Side-chain replacements in an antibody Fv against a DUF7673 protein

The target was a DUF7673 domain-containing protein from Pseudomonadota: MNTAALIQLWNVTQIHQGTSGARAAAGVLLGLYNGSRFPFDLTDLRVLDDSNLEAAMEVMRCDASRCQMEVHAWLNRLTGRHDFGQRFEHLAHEWRRKGKCKREYLDPLSPAHITIAAAAPDDAGDAA

The starting Fv had these heavy (HC) and light (LC) chains, each numbered sequentially: VH: EVQLVQSGAEVKKPGSSVKVSCKASGGSFSTNVFSWVRQAPGQGLEWMGAILPVVDLTNYAQKFQGRVTITADESTSTAYMELSSLRSEDTAVYYCARVSDNSPVLPYWGQGTLVTVSS VL: NFMLTQPHSVSESPGKTVTISCTRSSGSIGDFEVQWYQQRPGSAPTTVIYEDKKRPSGVPDRFSGSIDSSSNSASLTISGLKTEDEADYYCQSGGNIVVWAVFGGGTKLTVL

Predicted structure:
């Protein structure tokens, strides 16, 4: 898996809520997460800018060539969280995808949206 | 059972480098995160960095950026930490640990490796 | 970019209950896993709590973890204190940063 591309695509869904680009990024991720519940219209790739399209293509290529872990499991492993399965179900519910969300995973999230950083922050920012 | 076995104690001169090994047995190696944590005499635990071997993904604490290199050899199930430009302040016990992810947190710390930096 | 603050030391008598706090400086404590490690003098750390409240096999049920959103803190509670519980205790948590961890400064527990 190209983890930087996966993180970029995930962050688009969290930052730019309500945009066509975030919807397309969510569509790619949800299609990989569960293609039978969340089918993806390939023409939605056309709304992604060049950087996000490259990330989407790379994530799809890595997943198709060798699926070592599910996309939500990758995000859990990268962050040390457990809740990305639940966060994908919330993502699906938010975008009202063609598939049906698992009801037990729709309990409120705190926070409702998260982004992932690739590098440790500067220590100057930690002075409480 | 998963076990983490570290290389033996080392005595080093200032300005040299040390490379500590951590051999994992049992469980999956490549898909788990391995951390390096040190403890100077009488001090607390200090996180140095970690690796996810399957994608060779590393992250380092800013204090050690440029001096620490963490690597993994999937064929031997062994993680490595190399600290360069050693100073007397680097005298510590160095631990490898398996940090939690979406798998059950297993209580696997290596036994520790004492590195003494003296002239 | 956050700190975990623990009391430097706590003490209590055998058979009593002690609580060790771990306060997060930024971000919500409940959004990230909290682990607790025990370290006896001269030994490697061992995990006593993971995923906020879970105990590894072999850890007695007198060890418990909790989260308090109002104080933005985690707590390790040890009931029925034994002299063997005398150790340093560290909390650990993460952020939304890849392969990253932050440790608290540690708490020395003395059993008098």
């Amino acid at each position: 898996m190209n983890t930087a591309a996966l993180i970029q695509l995930w962050n688009v869904t969290q930052i730019h809520q309500g945009t066509s680009g975030a919807r397309a990024a969510a569509g790619v991720l949800l299609g990989l997460y569960n293609g039978s519940r969340f089918p993806f219209d390939l023409t939605d790739l056309r709304v992604l800018d060049d950087s996000n399209l490259e990330a989407a293509m790379e994530v799809m290529r890595c997943d198709a060539s060798r699926c070592q872990m599910e996309v939500h499991a990758w995000l859990n492993r990268l962050t040390g969280r457990h809740d990305f399965g639940q966060r994908f179900e919330h993502l699906a519910h938010e975008w009202r995808r063609k598939g049906k969300c698992k009801r037990e995973y729709l309990d409120p999230l705190s926070p409702a949206h998260i982004t992932i950083a690739a590098a440790a922050p500067d220590d100057a920012g930690d002075a409480a | 059972e998963v076990q983490l076995v570290q290389s033996g104690a080392e005595v080093k001169k200032p300005g040299s480098s040390v490379k500590v090994s951590c051999k994992a047995s049992g469980g999956s190696f490549s898909t788990n995160v391995f951390s390096w944590v040190r403890q100077a005499p009488g001090q607390g635990l200090e996180w140095m960095g970690a690796i996810l071997p399957v994608v060779d993904l590393t992250n380092y604490a800013q204090k050690f950026q440029g001096r620490v290199t963490i690597t993994a050899d999937e064929s031997t199930s062994t993680a490595y930490m190399e600290l360069s430009s050693l100073r007397s302040e680097d005298t510590a016990v160095y631990y490898c640990a398996r940090v939690s992810d979406n798998s059950p947190v297993l209580p696997y710390w290596g036994q520790g490796t004492l590195v003494t930096v003296s002239s | 970019n956050f700190m975990l603050t623990q009391p430097h030391s706590v003490s209590e008598s055998p058979g009593k209950t002690v609580t060790i706090s771990c306060t997060r400086s930024s971000g919500s404590i409940g959004d990230f896993e909290v682990q607790w490690y025990q370290q006896r003098p001269g030994s490697a750390p061992t995990t006593v709590i993971y995923e906020d409240k879970k105990r590894p096999s072999g850890v007695p049920d007198r060890f418990s973890g909790s989260i308090d959103s109002s104080s933005n803190s985690a707590s390790l509670t040890i009931s029925g204190l034994k002299t063997e519980d005398e150790a340093d205790y560290y909390c650990q948590s993460g952020g939304n940063i890849v392969v990253w961890a932050v440790f608290g400064g540690g708490t020395k527990l003395t059993v008098l």

Every structure and binding outcome described here came from computation rather than experiment.

The first variant, HC Ser103Tyr/LC Glu33Asp, was predicted to bind the target more tightly than the starting Fv and became the working design. LC Glu33, in CDR-L1, had hydrogen-bonded to target His82 and rested against it. The shorter aspartate kept the bond and the negative charge but gave up the packing, and LC Asn1 lost touch with target Pro121. In CDR-H3, HC Ser103 had grazed target Arg77, whereas tyrosine made no lasting contact. These contacts did not explain the gain, and neither replacement could be credited alone.

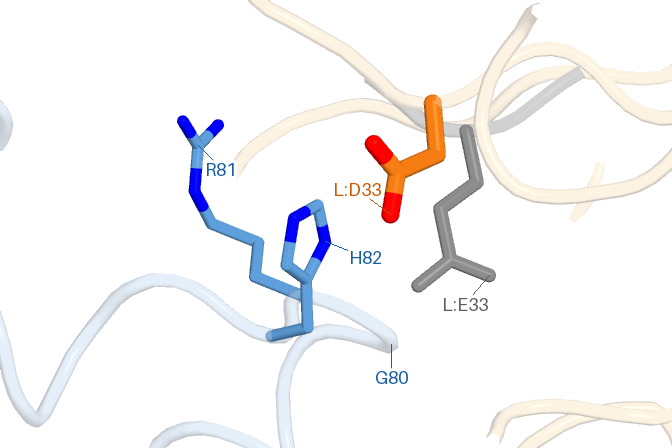
LC Glu33Asp is shown beside target Gly80, Arg81 and His82, with the old side chain gray, the new one orange and target residues blue. Only one of the repeated predictions is pictured each time, with dashes for its possible hydrogen bonds; the description keeps to bonds found in a majority of the models.

HC Asn32Asp/LC Asn96Asp greatly destabilized the modelled complex relative to the working design and was set aside. In CDR-H1, HC Asp32 turned a marginal contact with target Arg77 into a salt bridge. In CDR-L3, however, LC Asp96 lost the asparagine's hydrogen bond to target Arg81 and its packing against Ile114, keeping only the backbone bond to Ala117. The Fv shifted, and LC Ile97 and Val98 lost their packing along target Ala118 to Ala120. A new charge pair apparently could not compensate for a disturbed CDR-L3.

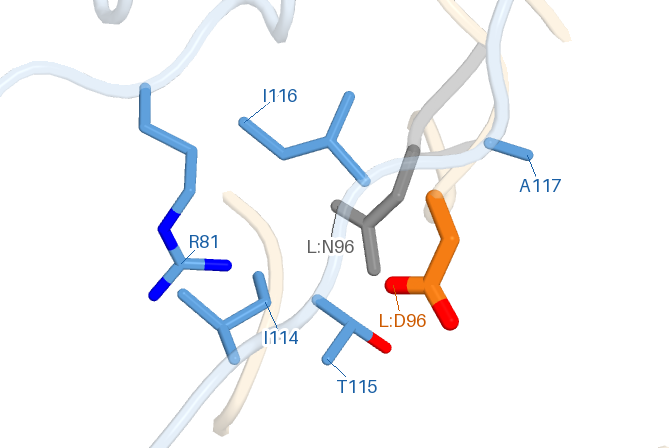
LC Asn96Asp is shown with target Arg81 and Ile114 to Ala117.

With LC Asn96Asp/Val98Ile, the Fv was expected to be a far looser partner, and the working design stood. LC Asn96 and Val98 had both formed backbone hydrogen bonds with Ala117, in a target strand, and the valine had lain against target Leu78 and Ala118. The variant could not be placed reliably on the target, so its contacts were unknown, although the recurrence of LC Asp96 cast suspicion on that replacement.

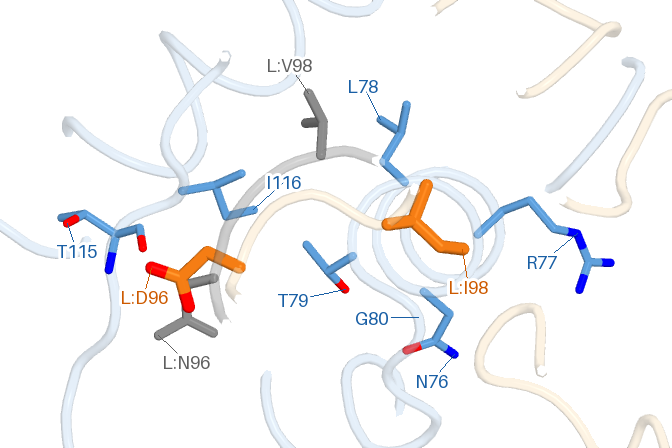
LC Asn96Asp/Val98Ile is overlaid on the working design's pose, near target Asn76 to Gly80, Thr115 and Ile116.

The LC Asp33Asn/Ile97Val variant was predicted to bind far less tightly than the working design and was dropped. The neutral LC Asn33 still hydrogen-bonded to target His82, but LC Val97 only skimmed target Ala119 and Ala120, where isoleucine had packed. The Fv shifted, gaining contacts with target Ala120, Pro121 and Ala127. Meanwhile LC Asp31 lost its backbone bond to target Arg81, LC Glu51 left target His82, and LC Asn96 left target Ile114. Either the missing charge or the smaller side chain could have prompted the movement.

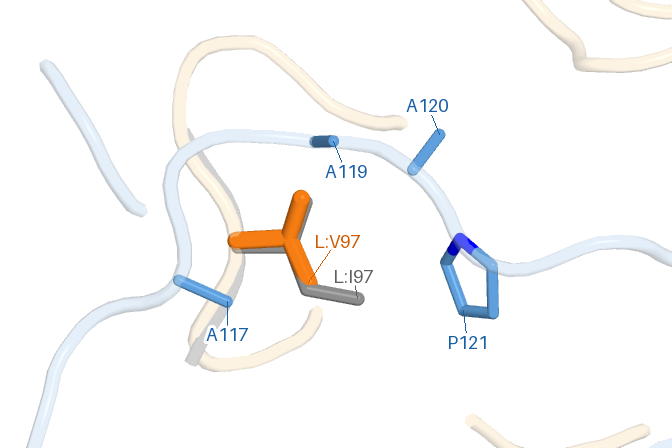
LC Ile97Val is shown with target Ala117, Ala119, Ala120 and Pro121.

HC Val99Thr/LC Ile97Val stabilized the computed complex, and both replacements entered the working design. HC Val99, in CDR-H3, had made no persistent contact. Threonine, similar in shape but carrying a hydroxyl, hydrogen-bonded to Arg77 on a target helix. HC Asn32 and the backbone of HC Ser100 also gained bonds to this arginine, and HC Val33 settled against it. This time LC Val97 preserved the packing on target Ala119 and Ala120. The gain therefore plausibly arose around Arg77, and LC Asp33Asn became the likelier cause of the preceding loss, though neither was tested alone.

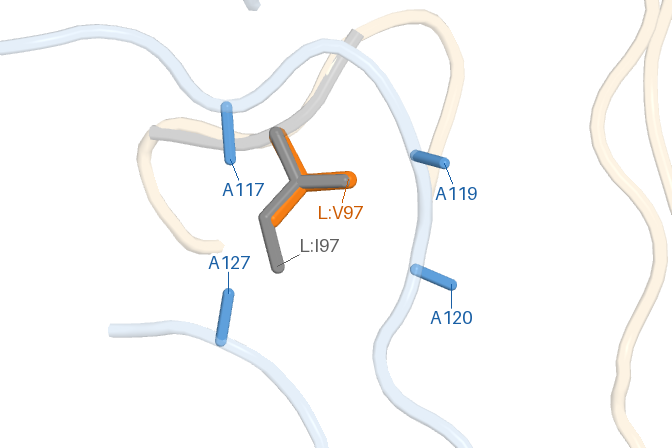
LC Ile97Val is shown with target Ala117, Ala119, Ala120 and Ala127.

Introducing HC Thr31Arg/Leu57Phe made the Fv a much looser partner in the prediction, so neither was kept. HC Arg31 retained the threonine's packing on target Met69 and backbone bond to Arg77, and added a hydrogen bond to the backbone of target Gln68. HC Phe57, in CDR-H2, hardly reached the target, like the leucine before it, while HC Leu52 gained contact with target Leu78. Nothing in these contacts accounted for so large a loss.

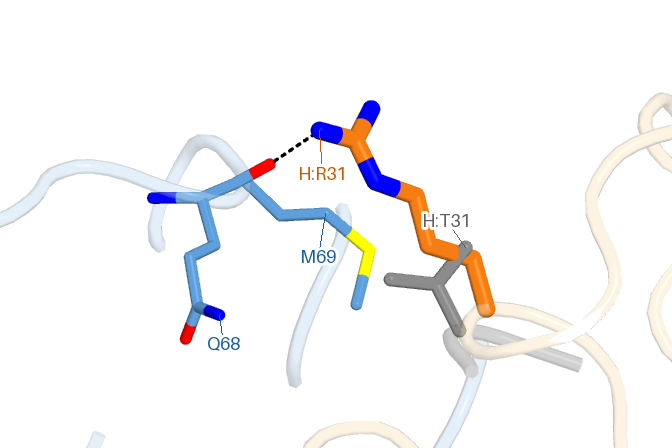
HC Thr31Arg is shown with target Gln68 and Met69.

The HC Thr31Trp/Asp101Trp variant was expected to bind less tightly than the working design and was not retained. HC Trp31 kept the backbone bond to target Arg77 and spread beyond Met69 onto Gln68 and Trp74. HC Trp101, like the aspartate, only brushed Arg77. Contacts formed with target Ala119 to Pro121, but HC Asn32, Val33 and Leu52 all lost their hold on Arg77. The bulky rings may have bought extra surface at the expense of the fit around that arginine.

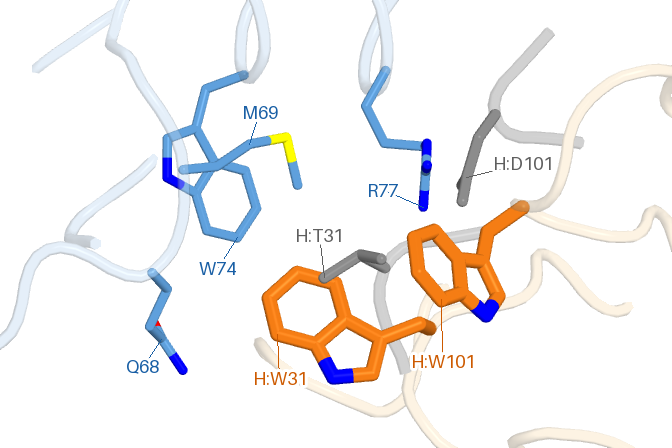
HC Thr31Trp/Asp101Trp is shown with target Gln68, Met69, Trp74 and Arg77.

The predicted outcome of HC Asn32Asp/Ser100Glu was a strongly destabilized complex, leaving the working design as it was. HC Asn32 and the backbone of HC Ser100 had each hydrogen-bonded to target Arg77. Despite their complementary charge, both acidic replacements made only glancing contact with it. Packing was also lost between HC Val33 and target Arg77, LC Asp31 and target Ser110, and LC Val98 and target Leu78. Carboxylates are costly to remove from water, and these probably lacked the geometry to repay that cost.

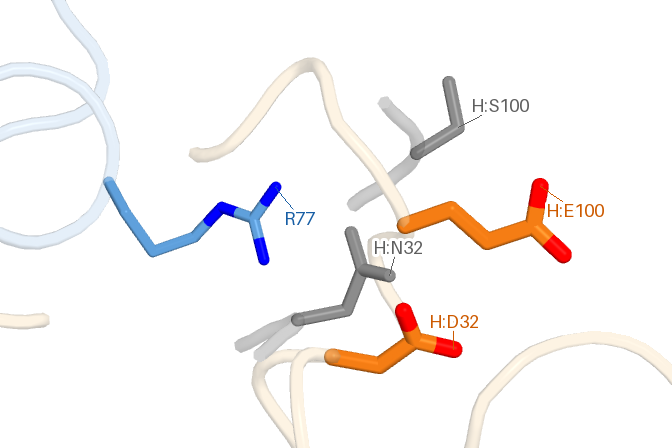
HC Asn32Asp/Ser100Glu is shown with target Arg77.

With HC Leu52Phe/Val54Trp in CDR-H2, the Fv was modelled as a far looser partner, and the pair was discarded. HC Leu52 had lain against target Arg77, and phenylalanine reached Trp74 and Leu78 as well. HC Trp54 kept the valine's contact with target Trp74 and added Gln68, while HC Thr31 lost target Met69. The broader contacts did not explain the result, although large rigid rings may have been hard to accommodate against the helix.

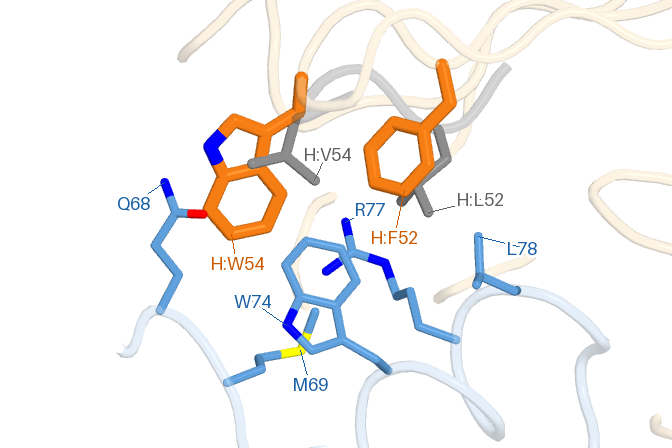
HC Leu52Phe/Val54Trp is shown with target Gln68, Met69, Trp74, Arg77 and Leu78.

The LC Gly30Tyr/Asn96Asp variant was predicted to bind less tightly, and the working design again stood. LC position 30 remained peripheral, grazing target Pro108 instead of Ser110, and neighboring LC Asp31 lost its packing on Ser110. Here LC Asp96 kept the contacts with target Ile114 and Ala117 and exchanged the hydrogen bond to Arg81 for a salt bridge. A loss even with that bridge suggested that the neutral amide suited the site better, although replacing a flexible glycine could also have contributed.

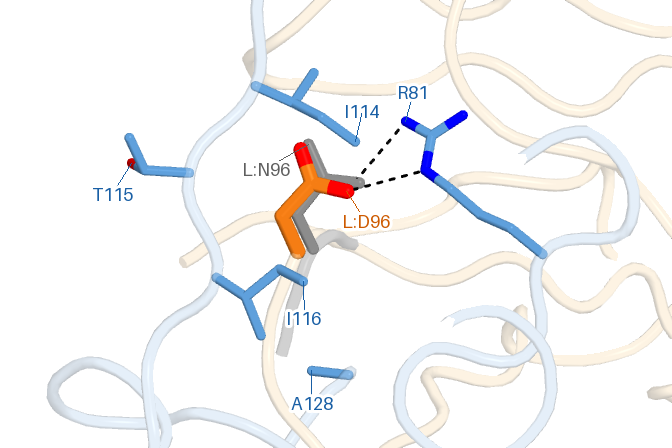
LC Asn96Asp is shown with target Arg81, Ile114 to Ile116 and Ala128.

HC Leu52Ile/LC Val99Leu stabilized the modelled complex and was carried into the working design. Isoleucine, branching closer to the backbone than leucine, moved the packing of HC position 52 from target Arg77 to Trp74, and HC Val54 gained contact with target Gln68. LC Leu99 kept the valine's backbone bond to target Leu78. HC Ser100 lost its bond to Arg77, and LC Val98 its packing on Leu78. A better aliphatic fit against the Trp74 ring was a plausible explanation, but the two replacements were not separated.

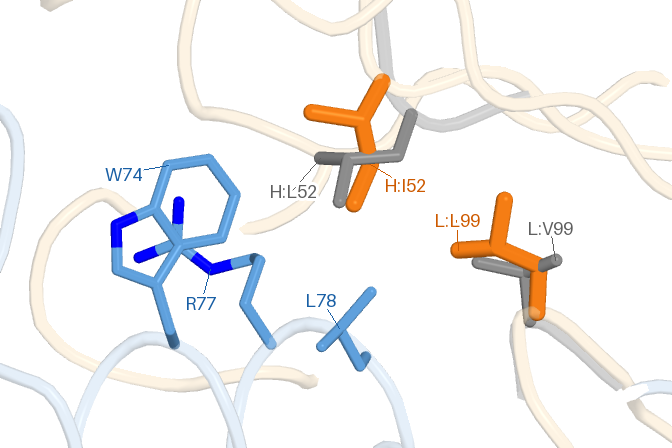
HC Leu52Ile/LC Val99Leu is shown with target Trp74, Arg77 and Leu78.

Building in LC Asn96Asp/Leu99Asn was expected to give a much looser partner, and the variant was rejected. LC Asn96 had engaged target Arg81, Ile114 and Ala117, and LC Leu99 had bonded to the backbone of target Leu78. No dependable bound arrangement emerged for comparison. Adding a charge while making a hydrophobic position polar may have unsettled the CDR-L3 conformation that aligned those interactions.

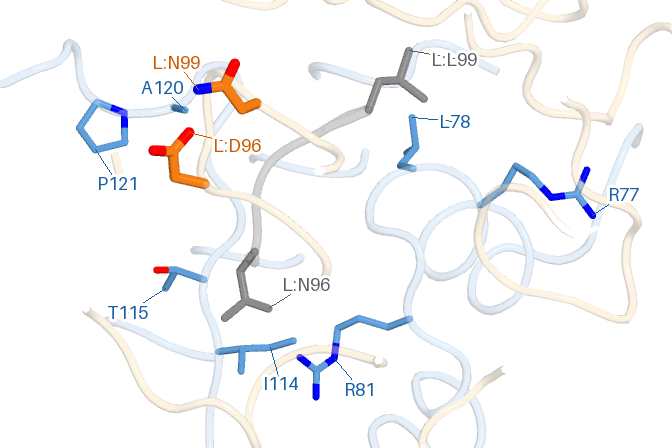
LC Asn96Asp/Leu99Asn is overlaid on the working design's pose, near target residues including Leu78, Arg81 and Ile114.

The HC Val55Met/LC Trp100Phe variant was computed to bind far less tightly than the working design and was not adopted. HC Met55 stayed against target Trp74 but traded Thr3 for Met1. LC Trp100 had rested on target Ala120, whereas the smaller phenylalanine found no stable contact. New interactions with target Thr3, Ile7 and Thr115 came with lost packing on Gln68, Met69 and Ser110. Either the missing indole or the longer, more flexible methionine could have been responsible.

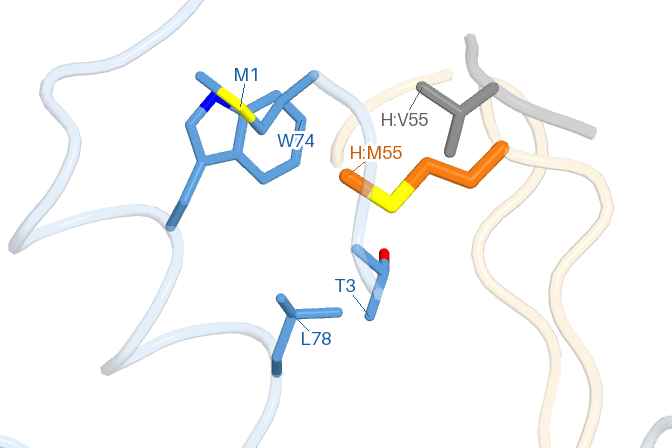
HC Val55Met is shown with target Met1, Thr3, Trp74 and Leu78.

HC Thr99Ser/LC Asp52Asn left the predicted stability of the complex about the same, and the working design was retained. By this stage HC Thr99 only brushed target Arg77, and serine, which also bears a hydroxyl, did likewise. LC position 52, in CDR-L2, made no sustained contact as either residue. Neither the methyl group nor the charge appeared to matter much.

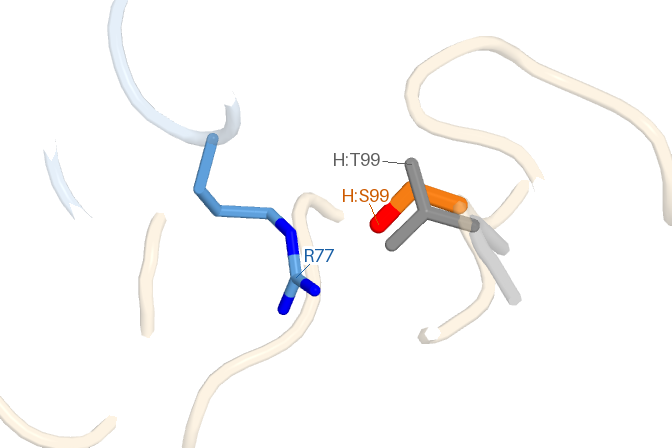
HC Thr99Ser is shown with target Arg77.

The best design thus carried HC Leu52Ile/Val99Thr/Ser103Tyr and LC Glu33Asp/Ile97Val/Val99Leu. It was predicted to bind far better than the starting Fv, through a confidently modelled interface. Its sequence was: VH: EVQLVQSGAEVKKPGSSVKVSCKASGGSFSTNVFSWVRQAPGQGLEWMGAIIPVVDLTNYAQKFQGRVTITADESTSTAYMELSSLRSEDTAVYYCARTSDNYPVLPYWGQGTLVTVSS VL: NFMLTQPHSVSESPGKTVTISCTRSSGSIGDFDVQWYQQRPGSAPTTVIYEDKKRPSGVPDRFSGSIDSSSNSASLTISGLKTEDEADYYCQSGGNVVLWAVFGGGTKLTVL

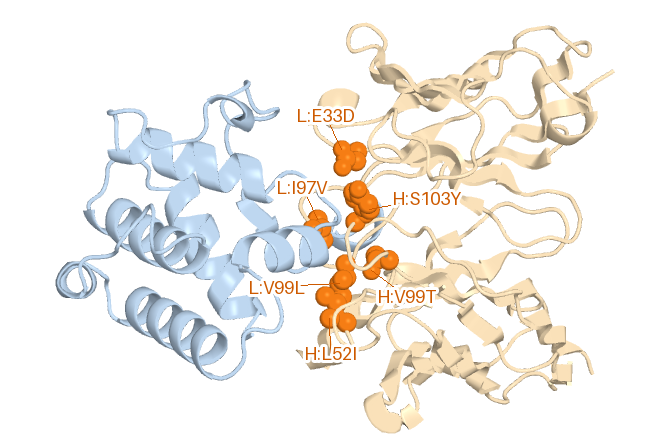
The final complex is shown with the target pale blue, the Fv pale orange and the side chains that differ from the start as orange spheres.

Overall, the predictions favored modestly sized side chains against the target helix bearing Trp74 and Arg77. Aliphatic HC Ile52, Val54 and Val55 covered Trp74. Arg77 was held by neutral HC Asn32, hydrophobic Val33 and the backbones of HC Thr31 and Asp101, with a small hydroxyl residue nearby at HC position 99. Variants that brought aromatic bulk or additional acids to this patch fared worse, even when they added contacts.

On the light chain, the predictions favored aspartate at position 33 beside target His82, with LC Asp31 engaging target Arg81, Ser110 and Pro111. They also favored a CDR-L3 that preserved its backbone bonds to target Leu78 and Ala117: asparagine at LC position 96 for target Arg81 and Ile114, aliphatic residues at LC 97 to 99, and tryptophan at LC 100 against target Ala120. Because replacements came in pairs, each preference remained an inference. The most consistent warning was against aspartate at LC position 96, since every variant carrying it was predicted to bind more weakly.